# Side-chain swaps in a minibinder against a bacterial DUF3052 domain-containing protein

The target, a bacterial DUF3052 domain-containing protein: MNPDLIFKKLRLFPHQQKLIVNAPAAFSALLANMPHDTQITPEIMGSYDFIAVFGSNKQELEQHLRFVAGAGTYDGLFWVCYPKGTGKIKSDLKREVIRTLVDQIALQCVTQIAIDETWSALRARPAAAVGK

The starting minibinder: QPLSKEERLALLQRLIRETDAKEKAALAEYKRVKEAHKKRGGPSARDVWLAINRKNRYSIIKLYYQSEYEAVAAQ

Modelled complex:
């Protein structure tokens, strides 16, 4: 796994205020030298420039999305990360399911990338920001 | 001095109630901003998003305190 390529694809940079939720161990290991939060707390009332939320199935992803729905900056980077259909993790997550979950938090899916052989990520943006 | 279990639960119950009140107020503000957005010269689509986003932040904080309450109660 090439961390520089993954960070470039996600537009993940050291200066961002980052929230990384439920990440797999392999991904968390790439962030060893990057400060980030793994949950929001009342003491941290700011907004995150970069959010990545991982879920292996619909129930898990929906749960984590509820805990971050208001955490991002306007049109900041918001990635919803889920198992690839060709990967080893069996999942009930498909793009249509993820689109529904993201709509519930007032965002819409726009761009998909592959993180690695196991995980895909969909970028979510406010509807008003799409095309700007 | 550290708070007792009972004092922590009481504090969390108060924080949940206060956060719930703020969430309700933010929801009402969102509804007002959304309605005003329909008119020429009103708040922008970004302003509407910021208003619902603020309500959602209180929803997250309330969920956090509810989760903390459950964890303390189970000790």
């Amino acid at each position: 796994m090439n961390p520089d390529l993954i960070f470039k694809k996600l537009r993940l940079f050291p200066h961002q205020q980052k929230l990384i939720v439920n990440a797999p161990a392999a991904f968390s290991a790439l962030l060893a030298n990057m400060p980030h939060d793994t949950q929001i707390t009342p003491e941290i009332m700011g907004s995150y420039d970069f959010i990545a939320v991982f879920g292996s199935n619909k129930q898990e992803l929906e749960q984590h999305l509820r805990f971050v729905a208001g955490a991002g900056t306007y049109d900041g980077l918001f990635w919803v990360c889920y198992p690839k259909g060709t990967g080893k993790i069996k999942s009930d997550l498909k793009r249509e399911v993820i689109r529904t979950l993201v709509d519930q938090i007032a965002l819409q899916c726009v761009t998909q990338i592959a993180i690695d052989e196991t995980w895909s990520a969909l970028r979510a943006r406010p509807a008003a920001a799409v095309g700007k | 001095q550290p708070l007792s279990k009972e004092e922590r639960l009481a504090l969390l119950q108060r924080l949940i109630r206060e956060t719930d009140a703020k969430e309700k107020a933010a929801l009402a503000e969102y509804k007002r901003v959304k309605e005003a957005h329909k008119k020429r010269g009103g708040p922008s689509a970004r302003d509407v998003w910021l208003a619902i986003n603020r309500k959602n932040r209180y929803s997250i904080i309330k969920l956090y305190y509810q989760s903390e309450y459950e964890a303390v109660a189970a000790q």

All structures here are predicted, and every verdict on binding is computed from them rather than measured.

## Round 1: W49->Y/L63->I/Y65->L

The modelled interface with W49->Y/L63->I/Y65->L is far worse than that of the starting design, which remains the incumbent. On the binder's second helix, W49 lies against target T73, Y74 and P126, L63 against target R66 and F67, and Y65 against target P42. The variant cannot be placed reliably. Losing the broad tryptophan ring is a plausible cause, but the three effects cannot be separated.

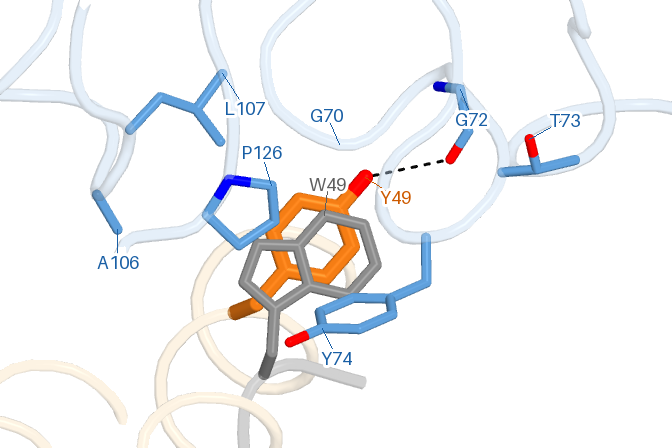
W49->Y, with the old side chain in gray, the new in orange, and target residues including T73, Y74 and P126 in blue. In every panel, a dashed line is a polar contact in that particular model; the discussion ignores those that don't recur across predictions.

## Round 2: I61->A

Should I61->A be made, recognition of the target is predicted to deteriorate. Binder I61 covers P42 and M45 in a target loop, and with alanine no dependable binding arrangement emerges. A methyl group is probably too short to reach this nonpolar patch.

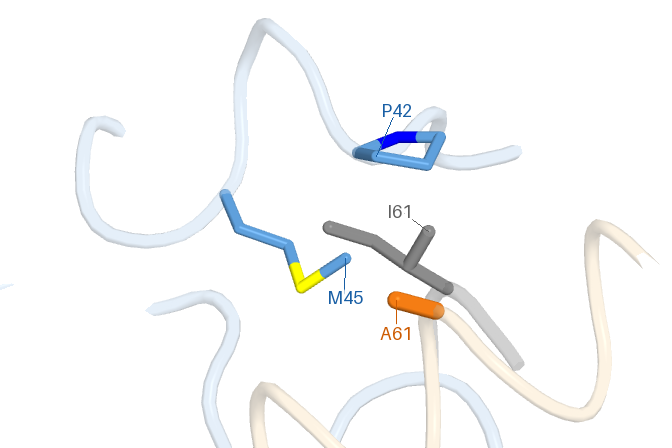
I61->A beside target P42 and M45.

## Round 3: Y64->F

The Y64->F variant is expected to bind about as tightly as the incumbent, and is not adopted. Tyrosine touches target T41 and P42, while phenylalanine keeps only P42. The hydroxyl therefore seems dispensable.

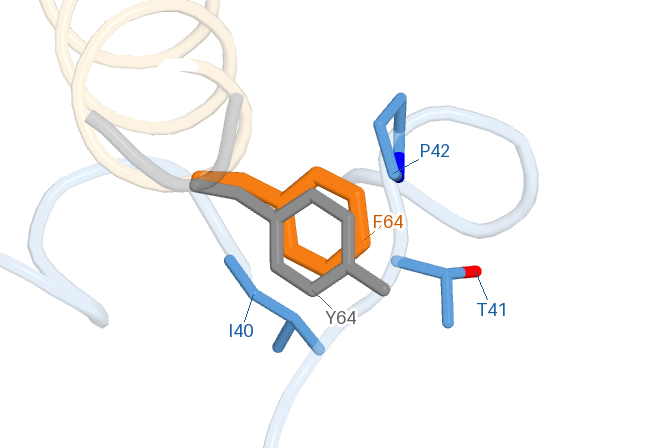
Y64->F near target I40, T41 and P42.

## Round 4: N53->Y/I60->W/L63->E

Following N53->Y/I60->W/L63->E, the modelled complex shows severely impaired binding. In the incumbent, N53 hydrogen-bonds to the backbone of target G70, and I60 sits against target I40 and F67 through G70. The variant has no trustworthy placement. Two bulky rings may crowd this stretch, and glutamate may suit target F67 less well than leucine does.

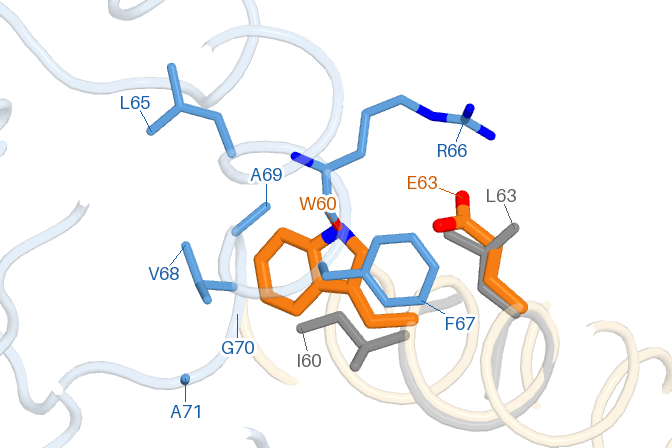
I60->W/L63->E laid onto the earlier design's pose, near target R66, F67 and G70.

## Round 5: R46->P/R57->K/Y65->A

Predicted affinity following R46->P/R57->K/Y65->A turns out lower. Binder R46 rests on target Y74, and binder R57 hydrogen-bonds to target S47 and the G70 backbone. Where the variant sits is uncertain. Proline can disturb a helix, lysine has fewer hydrogen-bonding options than arginine, and alanine removes a ring from target P42, so any could contribute.

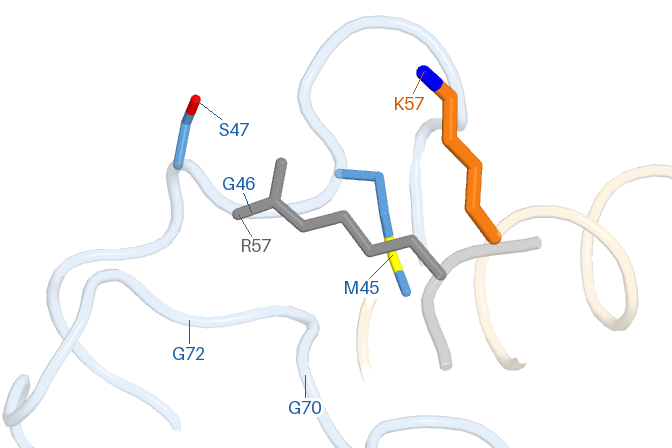
R57->K with target G46, S47 and G70.

## Round 6: R46->Y

The computed interface for R46->Y is worse than the incumbent's. Arginine lies along target Y74, whereas the tyrosine variant finds no convincing position. A rigid, neutral ring seems a poor substitute for a flexible, positive chain here.

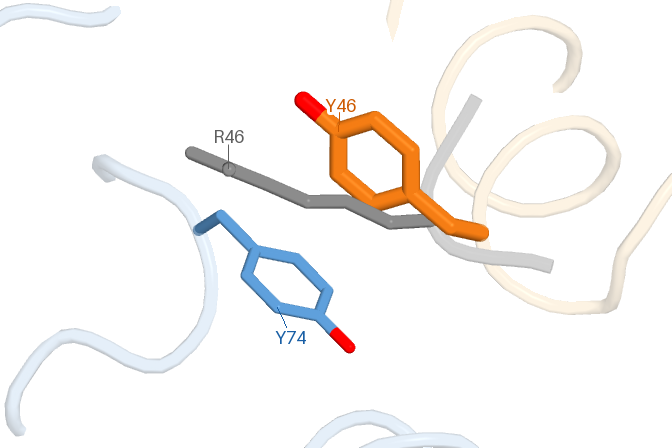
R46->Y next to target Y74.

## Round 7: R57->E/L63->I/Y64->I

Should R57->E/L63->I/Y64->I be made, recognition is expected to deteriorate sharply. The new contacts cannot be assigned with confidence. Glutamate cannot donate the hydrogen bond that arginine gives the target G70 backbone, and the β-branched isoleucines may fit less well against target F67 and P42.

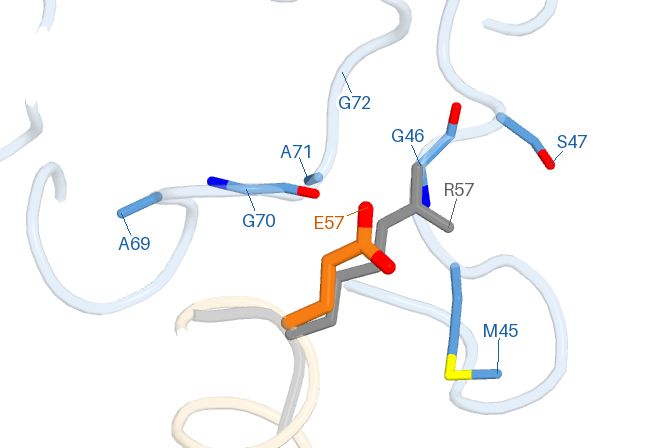
R57->E facing target G46, S47 and G70.

## Round 8: R46->K

The R46->K variant is predicted to bind more tightly and becomes the incumbent. Lysine keeps the contact with target Y74, while binder W49, a helical turn away, gains a hydrogen bond to the target A106 backbone and contact with target L107. The slimmer positive side chain may let the tryptophan settle more snugly.

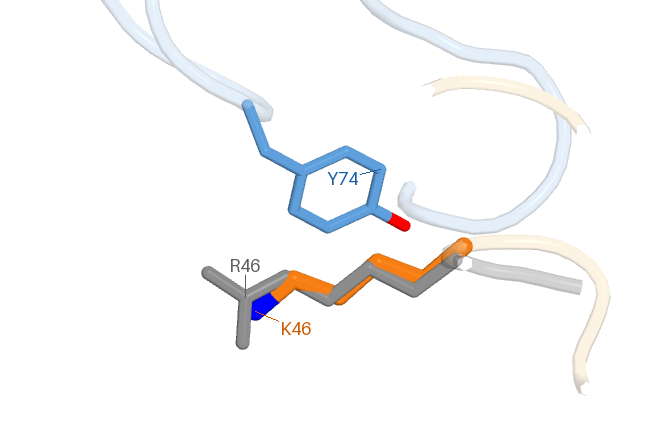
R46->K alongside target Y74.

## Round 9: N53->H

Following N53->H, the predicted complex shows impaired binding. In the new incumbent, asparagine hydrogen-bonds to the backbones of target G70 and G72. Histidine touches both but bonds only to G72, and binder W49 loses its links to target A106 and L107. These losses together may explain the decline.

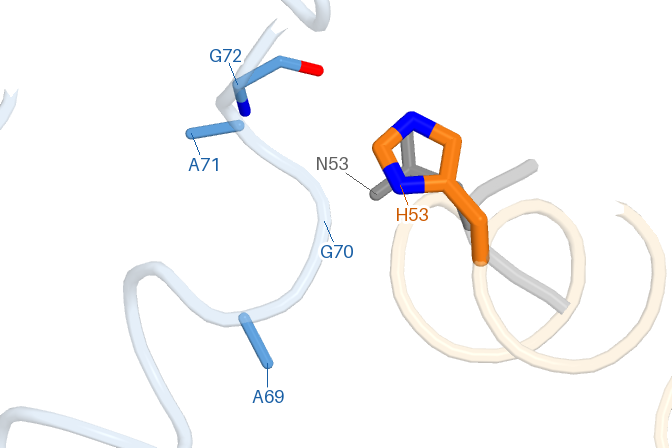
N53->H by target A69 through G72.

## Round 10: N53->H/N56->L/S67->Q

Computed affinity following N53->H/N56->L/S67->Q turns out lower. Histidine here keeps both backbone bonds, leucine adds target I105 to the existing contact with target A69, and glutamine reaches target F67 where serine has no steady partner. These contacts do not explain the decline.

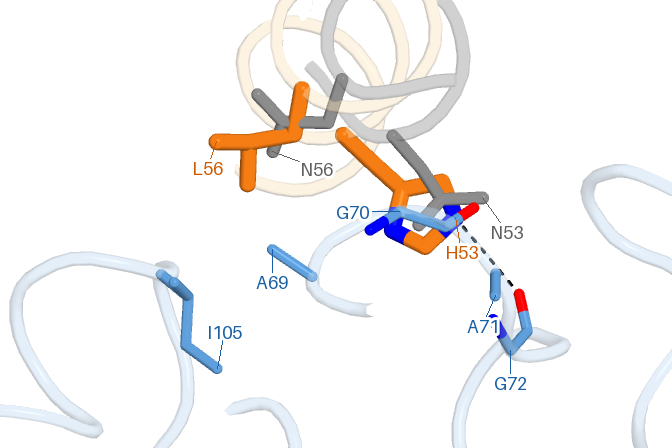
N53->H/N56->L with target A69, G70, G72 and I105.

## Round 11: S67->E

The modelled interface for S67->E is about equal to the incumbent's, and serine stays. Glutamate gains contact with target F67, but a charged side chain probably earns little against a nonpolar ring.

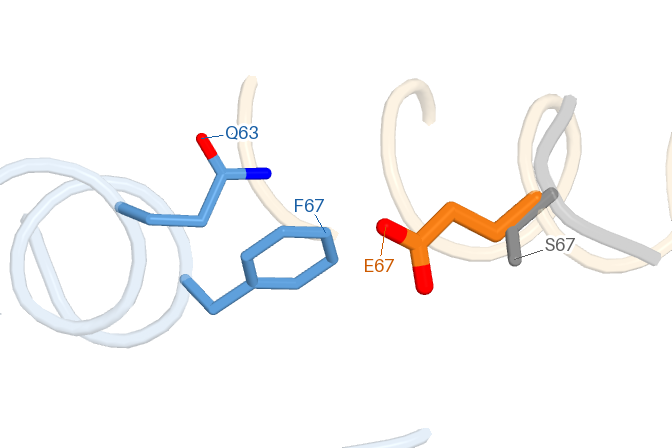
S67->E near target Q63 and F67.

## Round 12: A45->I/R57->M/I61->R

Should A45->I/R57->M/I61->R be made, predicted recognition deteriorates greatly. The binder adopts a different pose. Its position 57 trades backbone bonds to target G46 and G70 for packing on I40, P42 and M45, while its new R61 bonds to the target F67 and A69 backbones. Binder position 45 loses a faint touch on target A128. Exchanging charged and nonpolar character between neighbouring turns may favor this poorer arrangement.

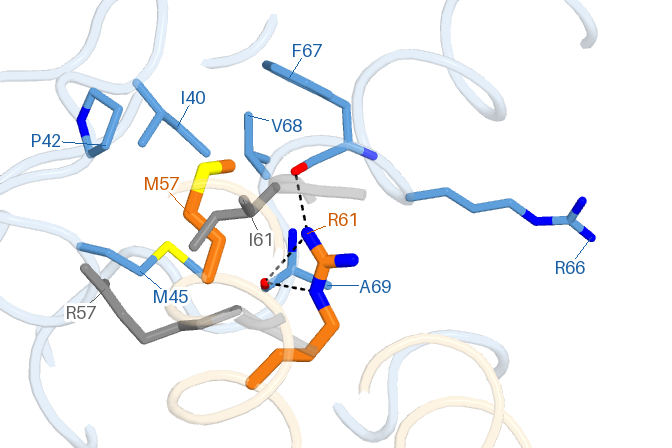
R57->M/I61->R among target I40, P42, M45, F67 and A69.

## Round 13: I61->M/Y64->I/Y65->H

The I61->M/Y64->I/Y65->H variant is expected to bind more loosely than the incumbent. Methionine keeps contact with target M45, but isoleucine only grazes target P42 and histidine lets go of it. Binder W49 also loses target A106 and L107, and binder N53 its bond to target G70. Thinner packing at this end may unsettle the whole helix.

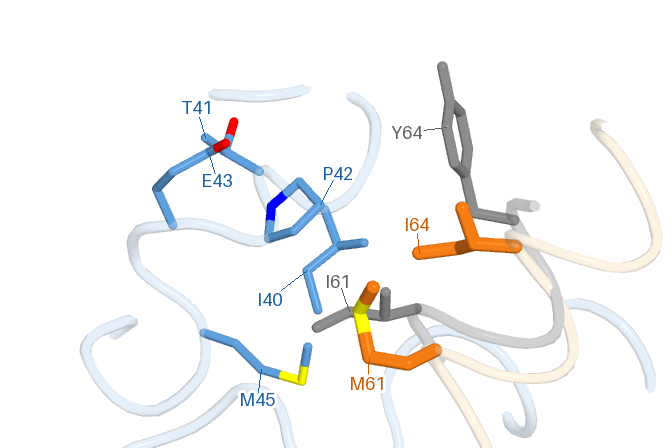
I61->M/Y64->I beside target T41, P42 and M45.

## Round 14: K46->E/N53->Q/Y64->S

Following K46->E/N53->Q/Y64->S, the computed complex shows badly impaired binding, with no reliable geometry. The swaps reverse the charge beside target Y74, lengthen the amide that bridges target G70 and G72, and strip a ring from target P42. Their individual costs are unknown.

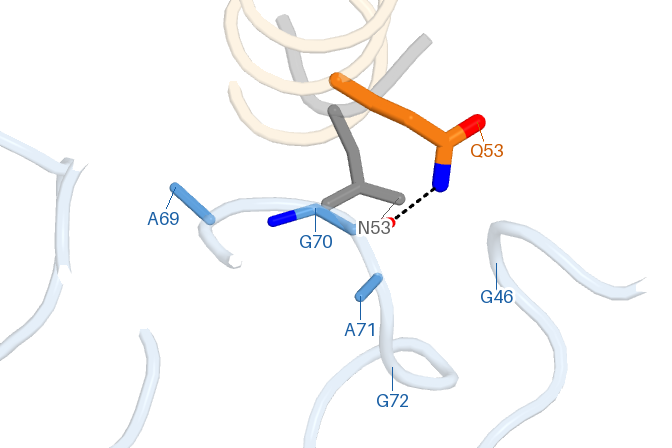
N53->Q near target G70 and G72.

## Round 15: R57->Y

Predicted affinity following R57->Y turns out far lower. Arginine lies on target M45 and G70 and bonds to the G46 and G70 backbones, whereas the tyrosine variant cannot be positioned with confidence. The space between these loops probably suits a flexible chain better than a stiff ring.

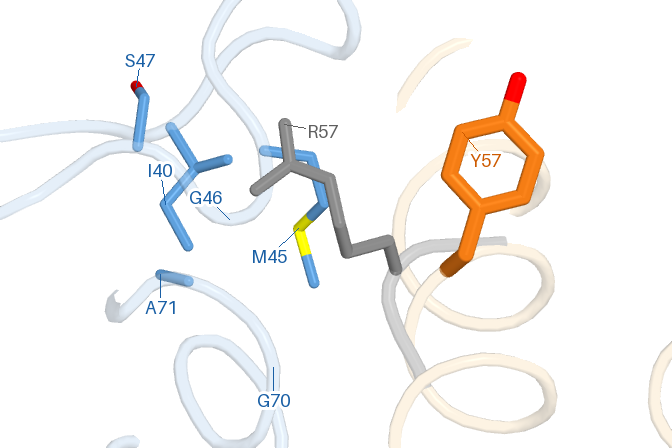
R57->Y with target M45, G46 and G70.

## Round 16: N53->H/N56->L/I60->G

The modelled interface for N53->H/N56->L/I60->G is far better than the incumbent's, and all three swaps are carried forward. Histidine retains the backbone bonds to target G70 and G72, and leucine spans target A69 and I105. Where isoleucine presses on target I40, F67, V68 and G70, glycine only brushes the surface. Binder W49 gains packing on target A106 but leaves T73, binder Y64 reaches target I40, and binder R57 loses its backbone bonds.

The first two swaps fare worse alongside S67->Q in round 10, which suggests that removing bulk at binder position 60 helps the helix seat. I60->G is not tested alone, however, so the gain belongs to the combination.

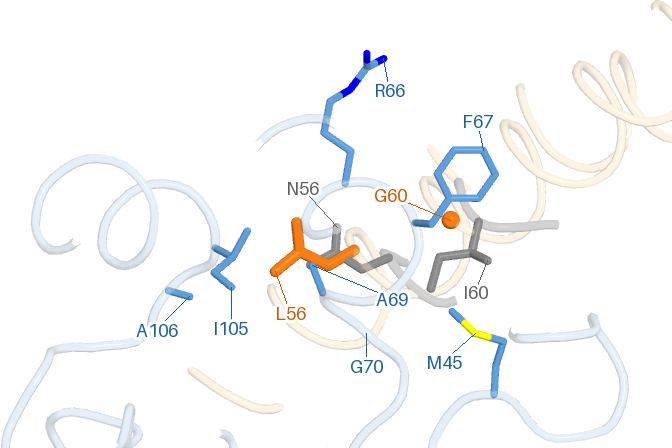
N56->L/I60->G against target F67, A69, G70 and I105.

## Round 17: A45->G/I52->E/H53->Y

Should A45->G/I52->E/H53->Y be made, recognition is predicted to deteriorate steeply. Glycine, like alanine, skims target A128, and glutamate meets target A106 more fully than isoleucine does. Tyrosine touches target G70 but forfeits histidine's backbone bonds. Binder R57 finds new partners in target I40, T41 and I44, while binder L56, I61 and Y64 lose target A69, M45 and I40, respectively. The larger ring may displace the helix, though the other swaps could share the blame.

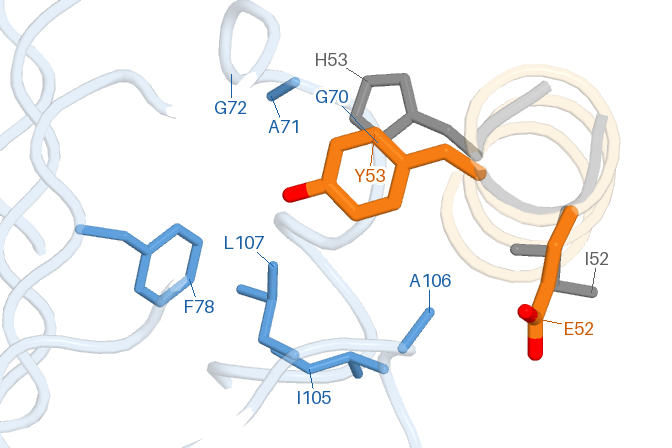
I52->E/H53->Y near target G70, G72 and A106.

## R46->K/N53->H/N56->L/I60->G and what the target wants

The best design overall, predicted to bind far better than the start: QPLSKEERLALLQRLIRETDAKEKAALAEYKRVKEAHKKRGGPSAKDVWLAIHRKLRYSGIKLYYQSEYEAVAAQ

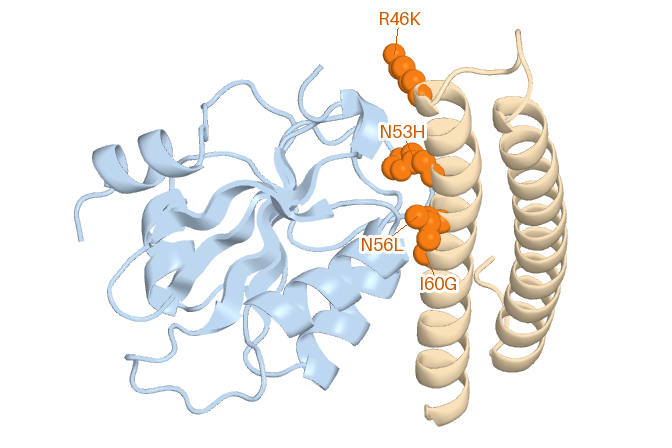
The final complex, with the target pale blue, the binder pale orange and the side chains changed by R46->K/N53->H/N56->L/I60->G as orange spheres.

The predictions favor a binder helix supported at both ends of its contact face. At one end, they prefer lysine to arginine or tyrosine at position 46, against target Y74, with W49 covering target Y74, L107 and P126 and bonding to the A106 backbone. At the other, they favor a sizeable nonpolar residue at 61, over target P42 and M45, and tolerate tyrosine or phenylalanine at 64. Binder L63 and Y65 add packing, although neither is tested alone.

In the middle, the favored combination is a hydrogen-bonding histidine at 53 for the target's glycine-rich loop, leucine at 56 for target A69 and I105, and glycine at 60; histidine by itself is a setback. Arginine remains preferred at 57, even though it ends up simply resting on target M45. The predictions argue against tyrosine at 46 or 57 and alanine at 61 and, less directly because the swaps come in groups, against tyrosine at 53, tryptophan at 60 and losing the ring at 64.